Substitutions in an antibody against an Acinetobacter spore coat protein U domain

A tyrosine, the site's only aromatic residue, sat in a loop beside strands bearing basic, polar and aliphatic side chains. This surface belonged to the target, a spore coat protein U domain-containing protein from Acinetobacter.

Target sequence: MKKLFLFLSMLGISSVATAQYCSIDGFSSSELRLQSYQRSQAATSFNITCDKSYSILFNSQNLLSADGMSFVANGPDKLRTKLNLRGANNNLWGVPINQSAAQRQKYIIAVQLLDNPLNGFPAGTYTDQISVDIKF

Starting antibody Fv: VH: QVQLQESGAGLVKPSETLSLTCGVAGGSISGHSNSWIRQPPGKGLEWIGEIDYGGGTNYNPSLKSRVTISVDTSKSQFSLKLSSVTAADTAVYYCAREEYYGDLFTYFDYWGQGTLVTVSS VL: DIQMTQSPSILSASVGDRVTITCRASQSIVEFLAWYQQKPGKAPTLVIYDFDKLKSGVPSRFSGTESGTEFTLTISSLQPDDFATYYCQQYATPPFTFGQGTKLEIK

A model of the two together, with the target as the first chain:
């Protein structure tokens, strides 16, 4: 049995996101669960209300490239994933993105499993860690 | 204009294998995923599974043990086999194409006309 | 699997009415929901994707909204061509699943 998790966290962001001019309003789900088959997908969303411009950084511990290539891992065993982003001024991962002031700017984080987990991969728990950092 | 057309036997005996082919005309299957979806008479829709142009498959877990979907890119065709059928498998069977915009999330923008397959003794 | 629960099952209405059909997901599907129209003997046709985006050629009287896991299709002024069965479909997580359908009939 393969269990595929992506953990979503806003590391250091909850305290920054409650700063005097900006707030996060939306989902704070602790995980995205992929089902154990190729092209399995999962997504989450959140909103930012901010009365001034800010910088937002979408990252993954296993990130391979700025276009969102990543993987879920169980030790040395890796299943490739594609991370997708909507709502930002560009769709780059690992790179700070400047955002204008807005009410309820919606962001979507989505992941698709690219590899077939039934194709020679051992059973176990495969994970990745997604972080969102917001700087005001 | 892309067109999809289902073909195959309209009557299948219980315990045998249902076999259908979807032909794709008026466009390329390259870069697209294609699905089979069924609808029992007077009832709702059920996604059976999909295949990409490279042959990668994804099946509804409820049917996975009985389903095989395959593609023949040289003929612009993909097919469905559903083994060990019962009366519960009587339905209109549709092939459908997923819209491709570079997004990971997909909905069905082109559907075949559907073909009724009856499972009867 | 994500269950999609549509209501009502049958909706009777007159030309010119404003009608609303609801679809509830058993868990978050973010915004990845489509609405299909199906007329008797025909394949479904796409009306709305990403819960509120109209497919090209669909009249502006069709609209969609979202609140959490509840999605709504609205027809602001019903036309004769709109009497059909409507299905929602989630595409956030496979298996892709459909609502049970809402039959919109003439009163």
């Amino acid at each position: 049995m393969k269990k595929l998790f992506l953990f979503l966290s806003m590391l250091g962001i909850s305290s920054v996101a409650t700063a005097q001019y900006c707030s996060i309003d939306g989902f704070s789900s602790s995980e995205l669960r992929l089902q154990s088959y190729q092209r399995s997908q999962a997504a989450t969303s959140f909103n930012i209300t901010c009365d001034k411009s800010y910088s937002i950084l979408f990252n993954s511990q296993n990130l391979l490239s700025a276009d969102g290539m990543s993987f879920v891992a169980n030790g040395p065993d890796k299943l490739r994933t594609k991370l997708n982003l909507r709502g930002a001024n560009n769709n780059l991962w690992g790179v700070p993105i400047n955002q204008s002031a807005a009410q309820r700017q919606k962001y979507i984080i989505a992941v698709q499993l690219l590899d077939n987990p039934l194709n020679g991969f051992p059973a176990g728990t495969y994970t990745d860690q997604i972080s969102v950092d917001i700087k005001f | 204009q892309v067109q999809l057309q289902e073909s195959g036997a309209g009557l299948v005996k219980p315990s045998e294998t249902l076999s259908l082919t979807c032909g794709v005309a008026g466009g390329s299957i390259s870069g697209h995923s294609n699905s089979w979806i069924r609808q029992p008479p007077g009832k709702g829709l059920e996604w059976i599974g999909e295949i990409d142009y490279g042959g990668g498959t994804n099946y509804n877990p409820s049917l996975k043990s009985r389903v095989t979907i395959s593609v023949d890119t040289s003929k612009s065709q993909f097919s469905l086999k559903l083994s060990s059928v019962t009366a519960a498998d009587t339905a209109v069977y549709y092939c459908a194409r997923e819209e491709y915009y570079g997004d990971l999330f997909t909905y069905f923008d082109y559907w075949g006309q559907g073909t009724l397959v009856t499972v009867s003794s | 699997d994500i269950q999609m629960t549509q209501s009502p099952s049958i909706l009777s209405a007159s030309v010119g009415d404003r009608v609303t059909i609801t679809c509830r997901a058993s868990q978050s599907i973010v915004e990845f929901l489509a609405w299909y129209q199906q007329k008797p003997g025909k394949a479904p046709t796409l009306v709305i994707y990403d819960f509120d985006k109209l497919k090209s050629g669909v009249p502006s009287r069709f609209s969609g909204t979202e609140s959490g896991t509840e999605f709504t299709l609205t027809i602001s002024s019903l036309q004769p061509d709109d009497f059909a069965t409507y299905y929602c479909q989630q595409y956030a997580t496979p298996p892709f699943t459909f609502g049970q359908g809402t039959k919109l009939e003439i009163k």

Binder residues are marked HC (heavy chain) or LC (light chain) and numbered sequentially along each chain; unmarked residues are the target's. All structures and binding effects here were computed estimates, not measurements. Each round modified the parent, the best design up to that point.

Round 1 made HC E98->W + HC D103->Y in CDR-H3. The starting design had no reliable pose, so the old residues' contacts were unknown. Assessed against the target, the variant showed a predicted loss in affinity. It could not be placed reliably either, leaving the loss unexplained.

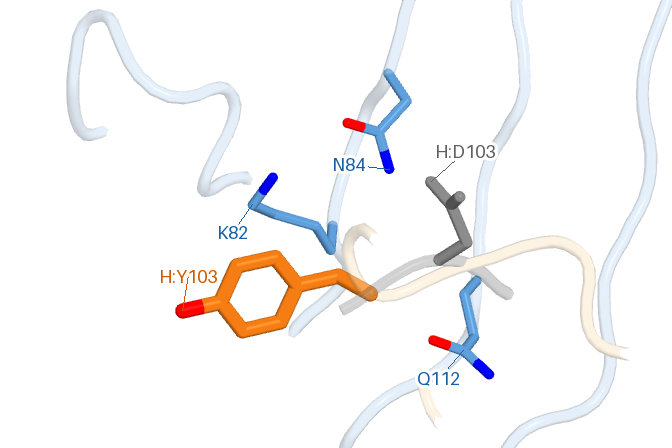
HC D103->Y near K82, N84 and Q112, with the old binder laid onto the new pose (old side chain gray, new orange, target residues blue). In every panel, a dashed line is a polar contact in that particular model; a bond that most other predictions lack is treated as absent in the text.

Round 2 shortened a CDR-H3 side chain with HC L104->V. In this variant, the modelled interaction was weakened. Valine has less reach than leucine, but there was no dependable pose to test that explanation.

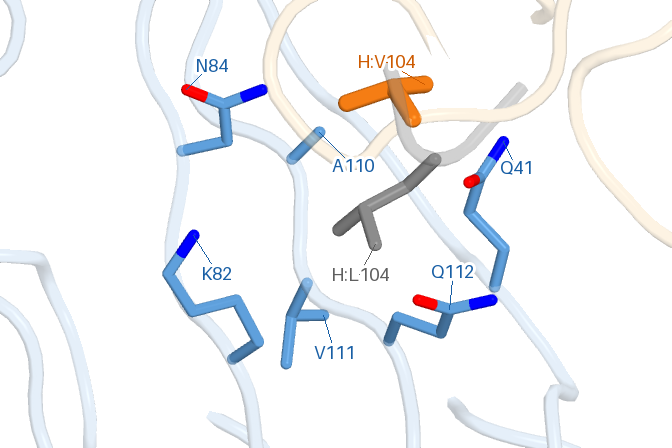
HC L104->V near Q41, K82, N84, A110, V111 and Q112.

Round 3 brought LC F32->V, in CDR-L1. It was predicted to hurt binding. The aromatic ring may have offered useful surface, although its partners were still uncertain.

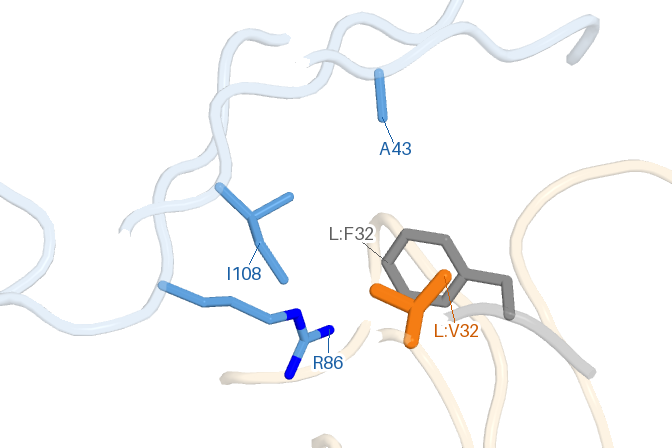
LC F32->V near A43, R86 and I108.

Round 4 removed a CDR-H3 side chain with HC F105->G. Following this substitution, the complex was computed to be less stable. The pose remained unsettled, so lost packing and a floppier loop were only possible causes.

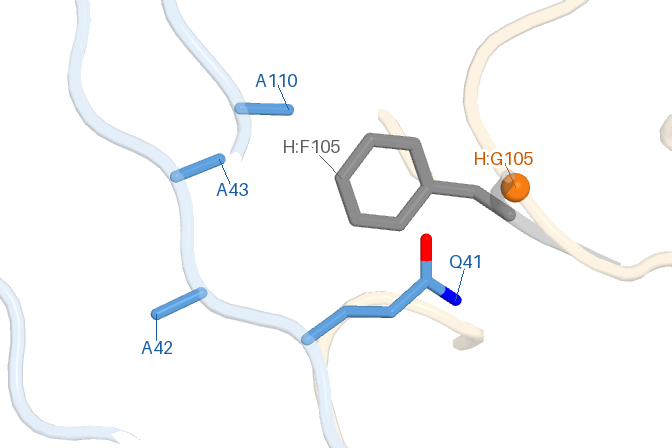
HC F105->G near Q41, A42, A43 and A110.

Round 5 paired HC G56->I + LC P94->A, in CDR-H2 and CDR-L3. Our calculations indicated that the pair favored complex formation, and it became the parent. A credible pose emerged, with HC I56 against Q38 and LC A94 against Y37, to which it also made a backbone hydrogen bond. Added nonpolar surface and release from proline's constraint may both have suited this target loop, but neither substitution was tested alone.

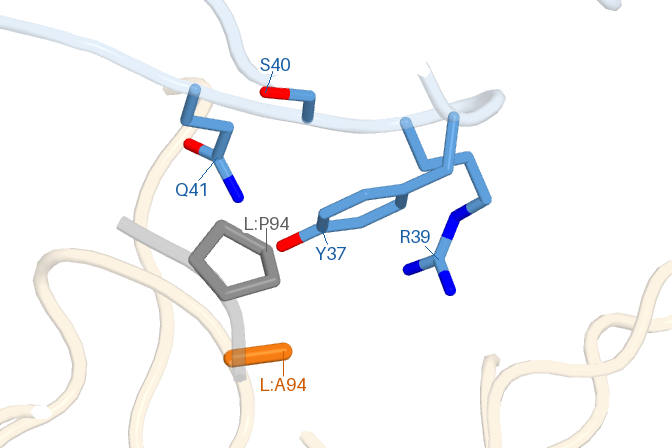
LC P94->A near Y37, R39, S40 and Q41.

Round 6 tried HC F105->P, replacing a ring that now lay against Q41, A43 and A110. In the prediction, this seemed to hurt binding badly. The binder no longer had a reliable placement. As with glycine, the missing ring was a likely cause, and proline may also have distorted the loop.

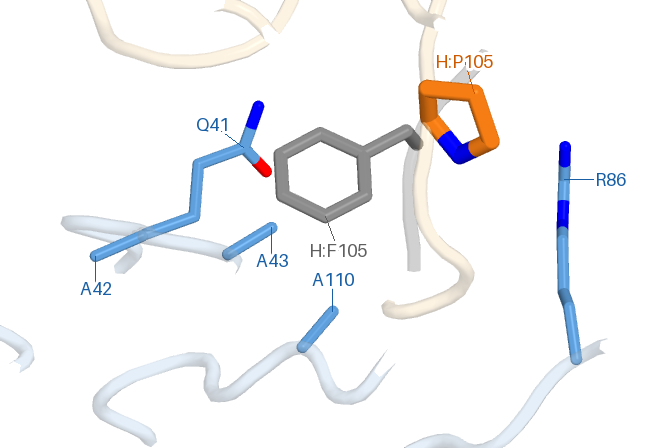
HC F105->P near Q41, A42, A43, R86 and A110.

Round 7 made LC P95->R in CDR-L3, where the proline had no lasting contact with the target. The variant showed a large predicted gain in affinity and was carried forward. LC R95 rested against Y37. Elsewhere, HC D52 gained a salt bridge to R39, HC I56 reached R39 and LC F32 met I108, while HC L104 lost a backbone hydrogen bond to Q41. Arginine's long, cationic side chain suits an aromatic neighbor, and the scattered changes suggested that the whole interface had resettled.

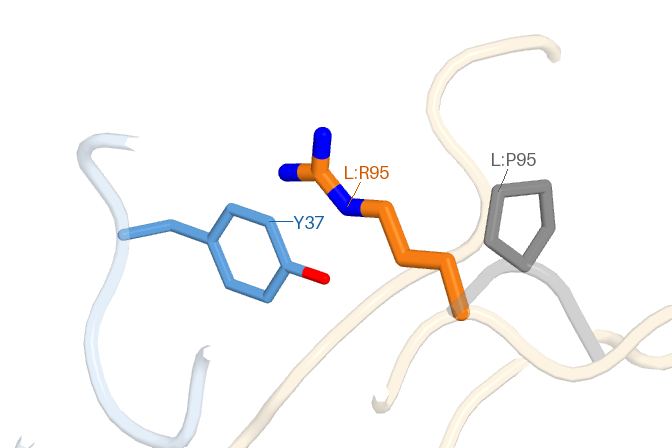
LC P95->R beside Y37.

Round 8 combined LC E31->V + LC D50->G. In CDR-L1, LC E31 had formed salt bridges with R86 and K106 and touched I108; in CDR-L2, LC D50 had also paired with R86. In this variant, the predicted interaction was greatly weakened. No trustworthy pose remained, probably because the basic patch had lost two acidic partners.

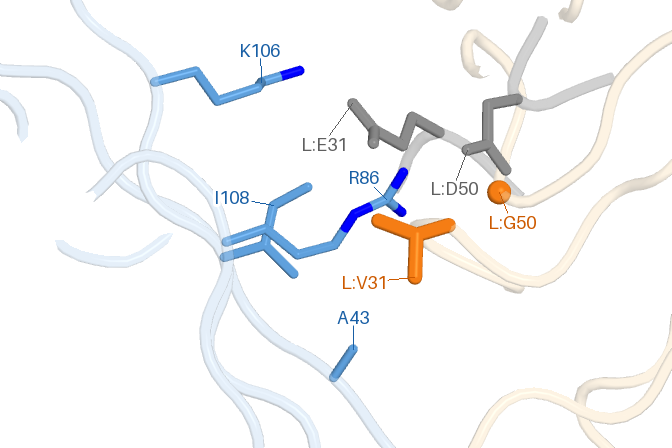
LC E31->V + LC D50->G near A43, R86, K106 and I108.

Round 9 took up the same salt-bridging residues with LC E31->D + LC D50->R. The pair was predicted to hurt binding severely, and the pose again became uncertain. Aspartate kept the charge with less reach, while arginine presumably repelled R86. Their separate effects were unknown.

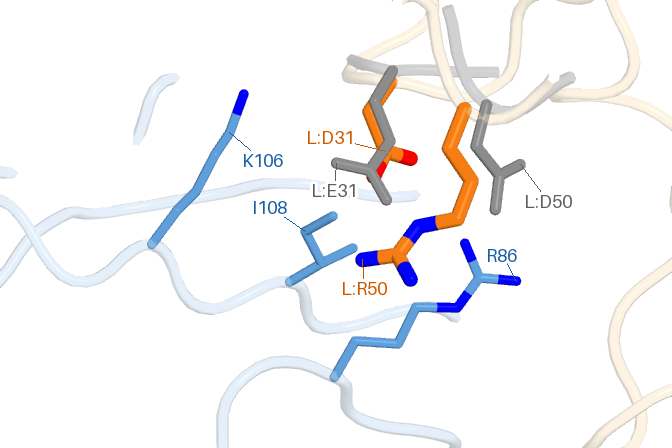
LC E31->D + LC D50->R near R86, K106 and I108.

Round 10 made HC N58->R + HC F105->Q. The CDR-H2 asparagine had touched Y37, and the phenylalanine had covered Q41, A43 and A110. Following these substitutions, the modelled complex was less stable. HC R58 touched Y37 and R39, HC Q105 made a backbone hydrogen bond to Q41, and HC L104 also met Q41. However, R39 lost its hydrogen bond with HC S33 and its salt bridge with HC E50. Either a positive charge beside R39 or the missing ring could have been responsible.

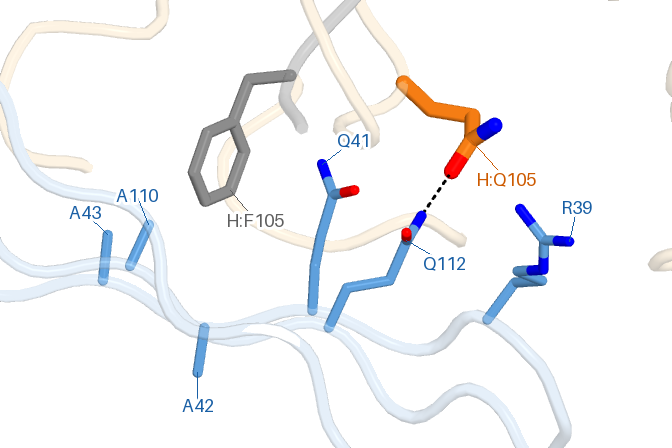
HC F105->Q near R39, Q41, A43, A110 and Q112.

Round 11 tried HC L104->F, where leucine had contacted N84, A110, V111 and Q112. Our calculations indicated that it favored complex formation, and it joined the parent. Phenylalanine kept those neighbors and added Q41 and K82. Together with the valine result, this suggested that a larger hydrophobic group covered these strands better.

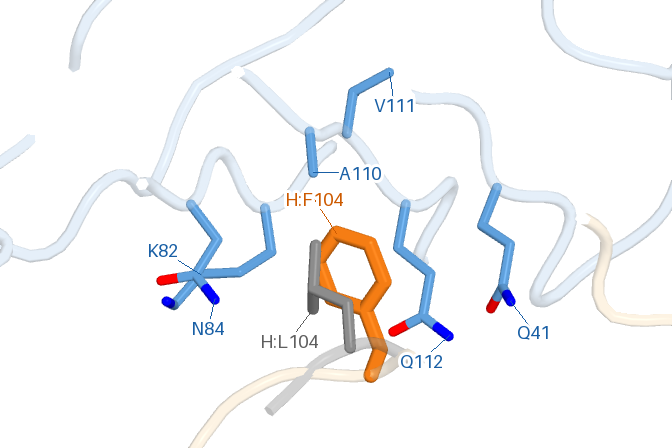
HC L104->F near Q41, K82, N84, A110, V111 and Q112.

Round 12 made HC F105->L, again replacing the ring over Q41, A43 and A110. This seemed to hurt predicted binding. Leucine retained only Q41. HC D103 switched its salt bridge from R86 to K82, HC F104 traded Q41 for L85, and R39 gained contact with LC A94 while losing HC I56. Hydrophobicity alone apparently could not replace the ring's size and shape.

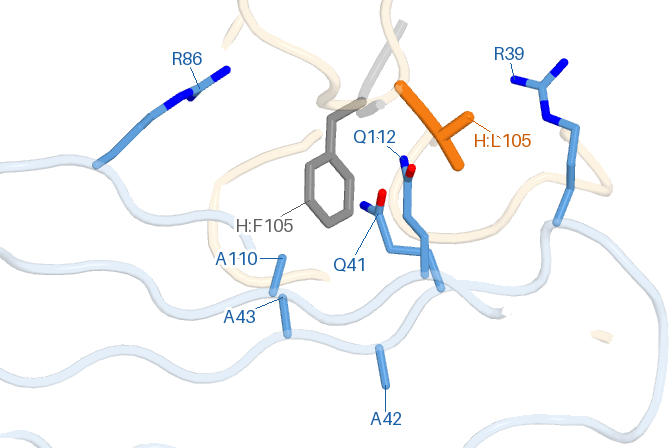
HC F105->L near R39, Q41, A43, R86 and A110.

Round 13 tried LC A92->V in CDR-L3, where alanine had only grazed Q41 and A42. The variant showed essentially no change in predicted affinity, and the parent was retained. Valine also brushed A43, but these contacts were probably too light to matter.

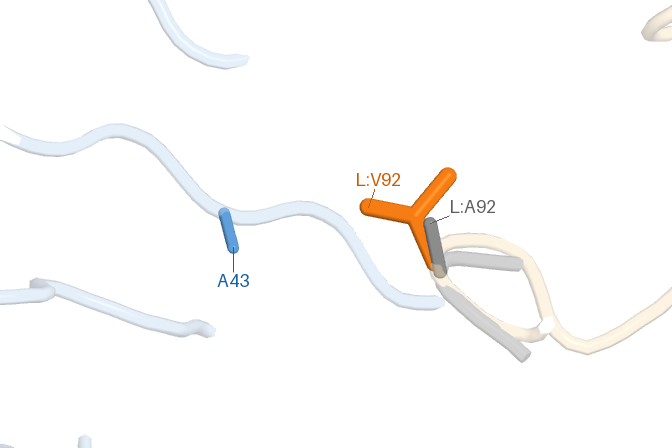
LC A92->V beside A43.

Round 14 made LC T93->R at the next position, which had lightly touched Q41. In this variant, the computed interaction was greatly weakened. Arginine formed a hydrogen bond to the backbone of R33, outside the main site. That contact did not explain the loss, though the added bulk or charge may have been awkward near a basic surface.

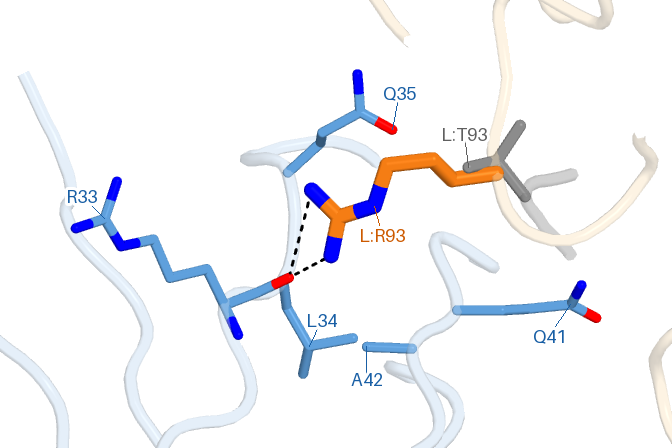
LC T93->R near R33, L34, Q35, Q41 and A42.

Round 15 turned to HC T57->Q in CDR-H2, where threonine had just skimmed R39. It left predicted binding about the same and was not kept. Glutamine found no steady partner, suggesting that this position contributed little.

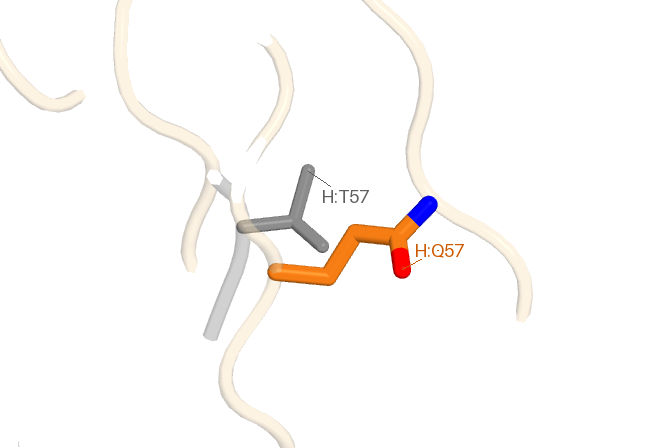
HC T57->Q, with no target residue close enough to draw.

Round 16 combined LC A92->V + LC T93->R. Both old residues had grazed Q41, and the alanine also A42. Following the pair, the complex was predicted to be less stable. Valine brushed Q41 and A43, while arginine made only glancing contact with R33, Q35 and Q41. The single substitutions pointed to arginine as the likely cause, although the loss was smaller than with arginine alone.

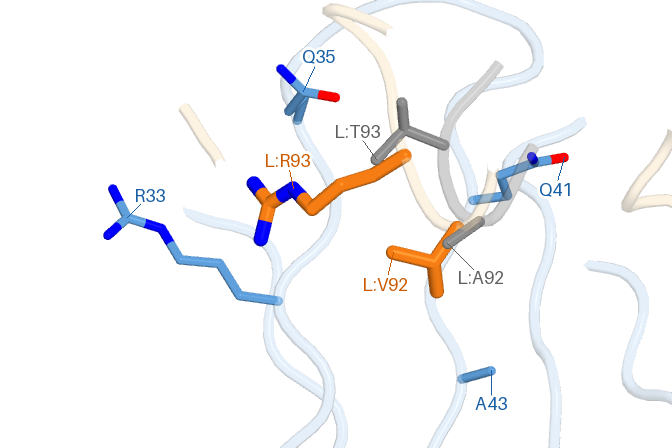
LC A92->V + LC T93->R near R33, Q35, Q41 and A43.

Round 17 made LC R95->Y, replacing the arginine that lay against Y37. Our calculations indicated that this disfavored complex formation. Tyrosine still touched Y37, so contact alone did not explain the difference. Arginine's charge or flexibility may have mattered, perhaps through a cation-pi interaction.

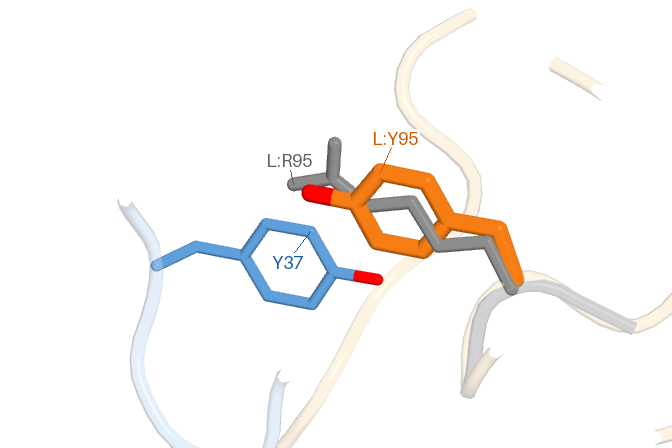
LC R95->Y beside Y37.

The best design was the parent established in round 11, carrying HC G56->I + HC L104->F + LC P94->A + LC P95->R. It was predicted to bind far better than the start, with a confidently modelled interface.

Final sequence: VH: QVQLQESGAGLVKPSETLSLTCGVAGGSISGHSNSWIRQPPGKGLEWIGEIDYGGITNYNPSLKSRVTISVDTSKSQFSLKLSSVTAADTAVYYCAREEYYGDFFTYFDYWGQGTLVTVSS VL: DIQMTQSPSILSASVGDRVTITCRASQSIVEFLAWYQQKPGKAPTLVIYDFDKLKSGVPSRFSGTESGTEFTLTISSLQPDDFATYYCQQYATARFTFGQGTKLEIK

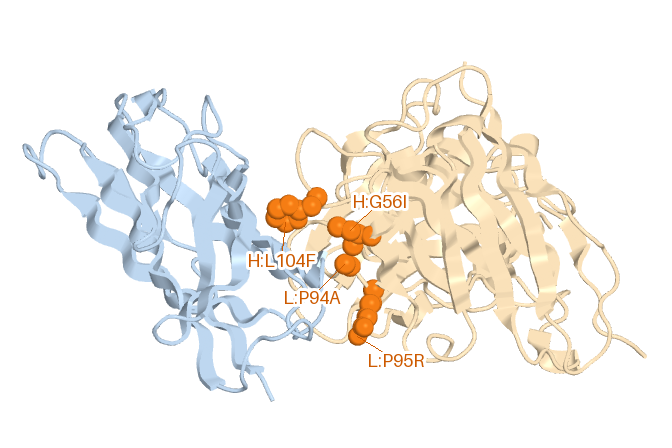
The whole final complex, with the target pale blue, the binder pale orange and side chains that differ from the start as orange spheres.

Overall, the predictions favored acidic partners for the target's basic residues: HC E50 and HC D52 for R39, and HC D103, LC E31 and LC D50 for R86, with LC E31 also reaching K106. Across the strands they favored aromatic rings, with HC F104 and HC F105 around Q41 and A110, and LC F32 alongside LC V30 at A43 and I108. Around the Y37 loop they preferred arginine at LC 95 and, tested only together, isoleucine at HC 56 with alanine at LC 94.

The substitutions tried singly at LC 92 and HC 57 made little computed difference. The predictions argued against shrinking HC 104 or LC 32, replacing the HC 105 ring, placing arginine at LC 93, or disturbing the acidic pair of LC E31 and LC D50.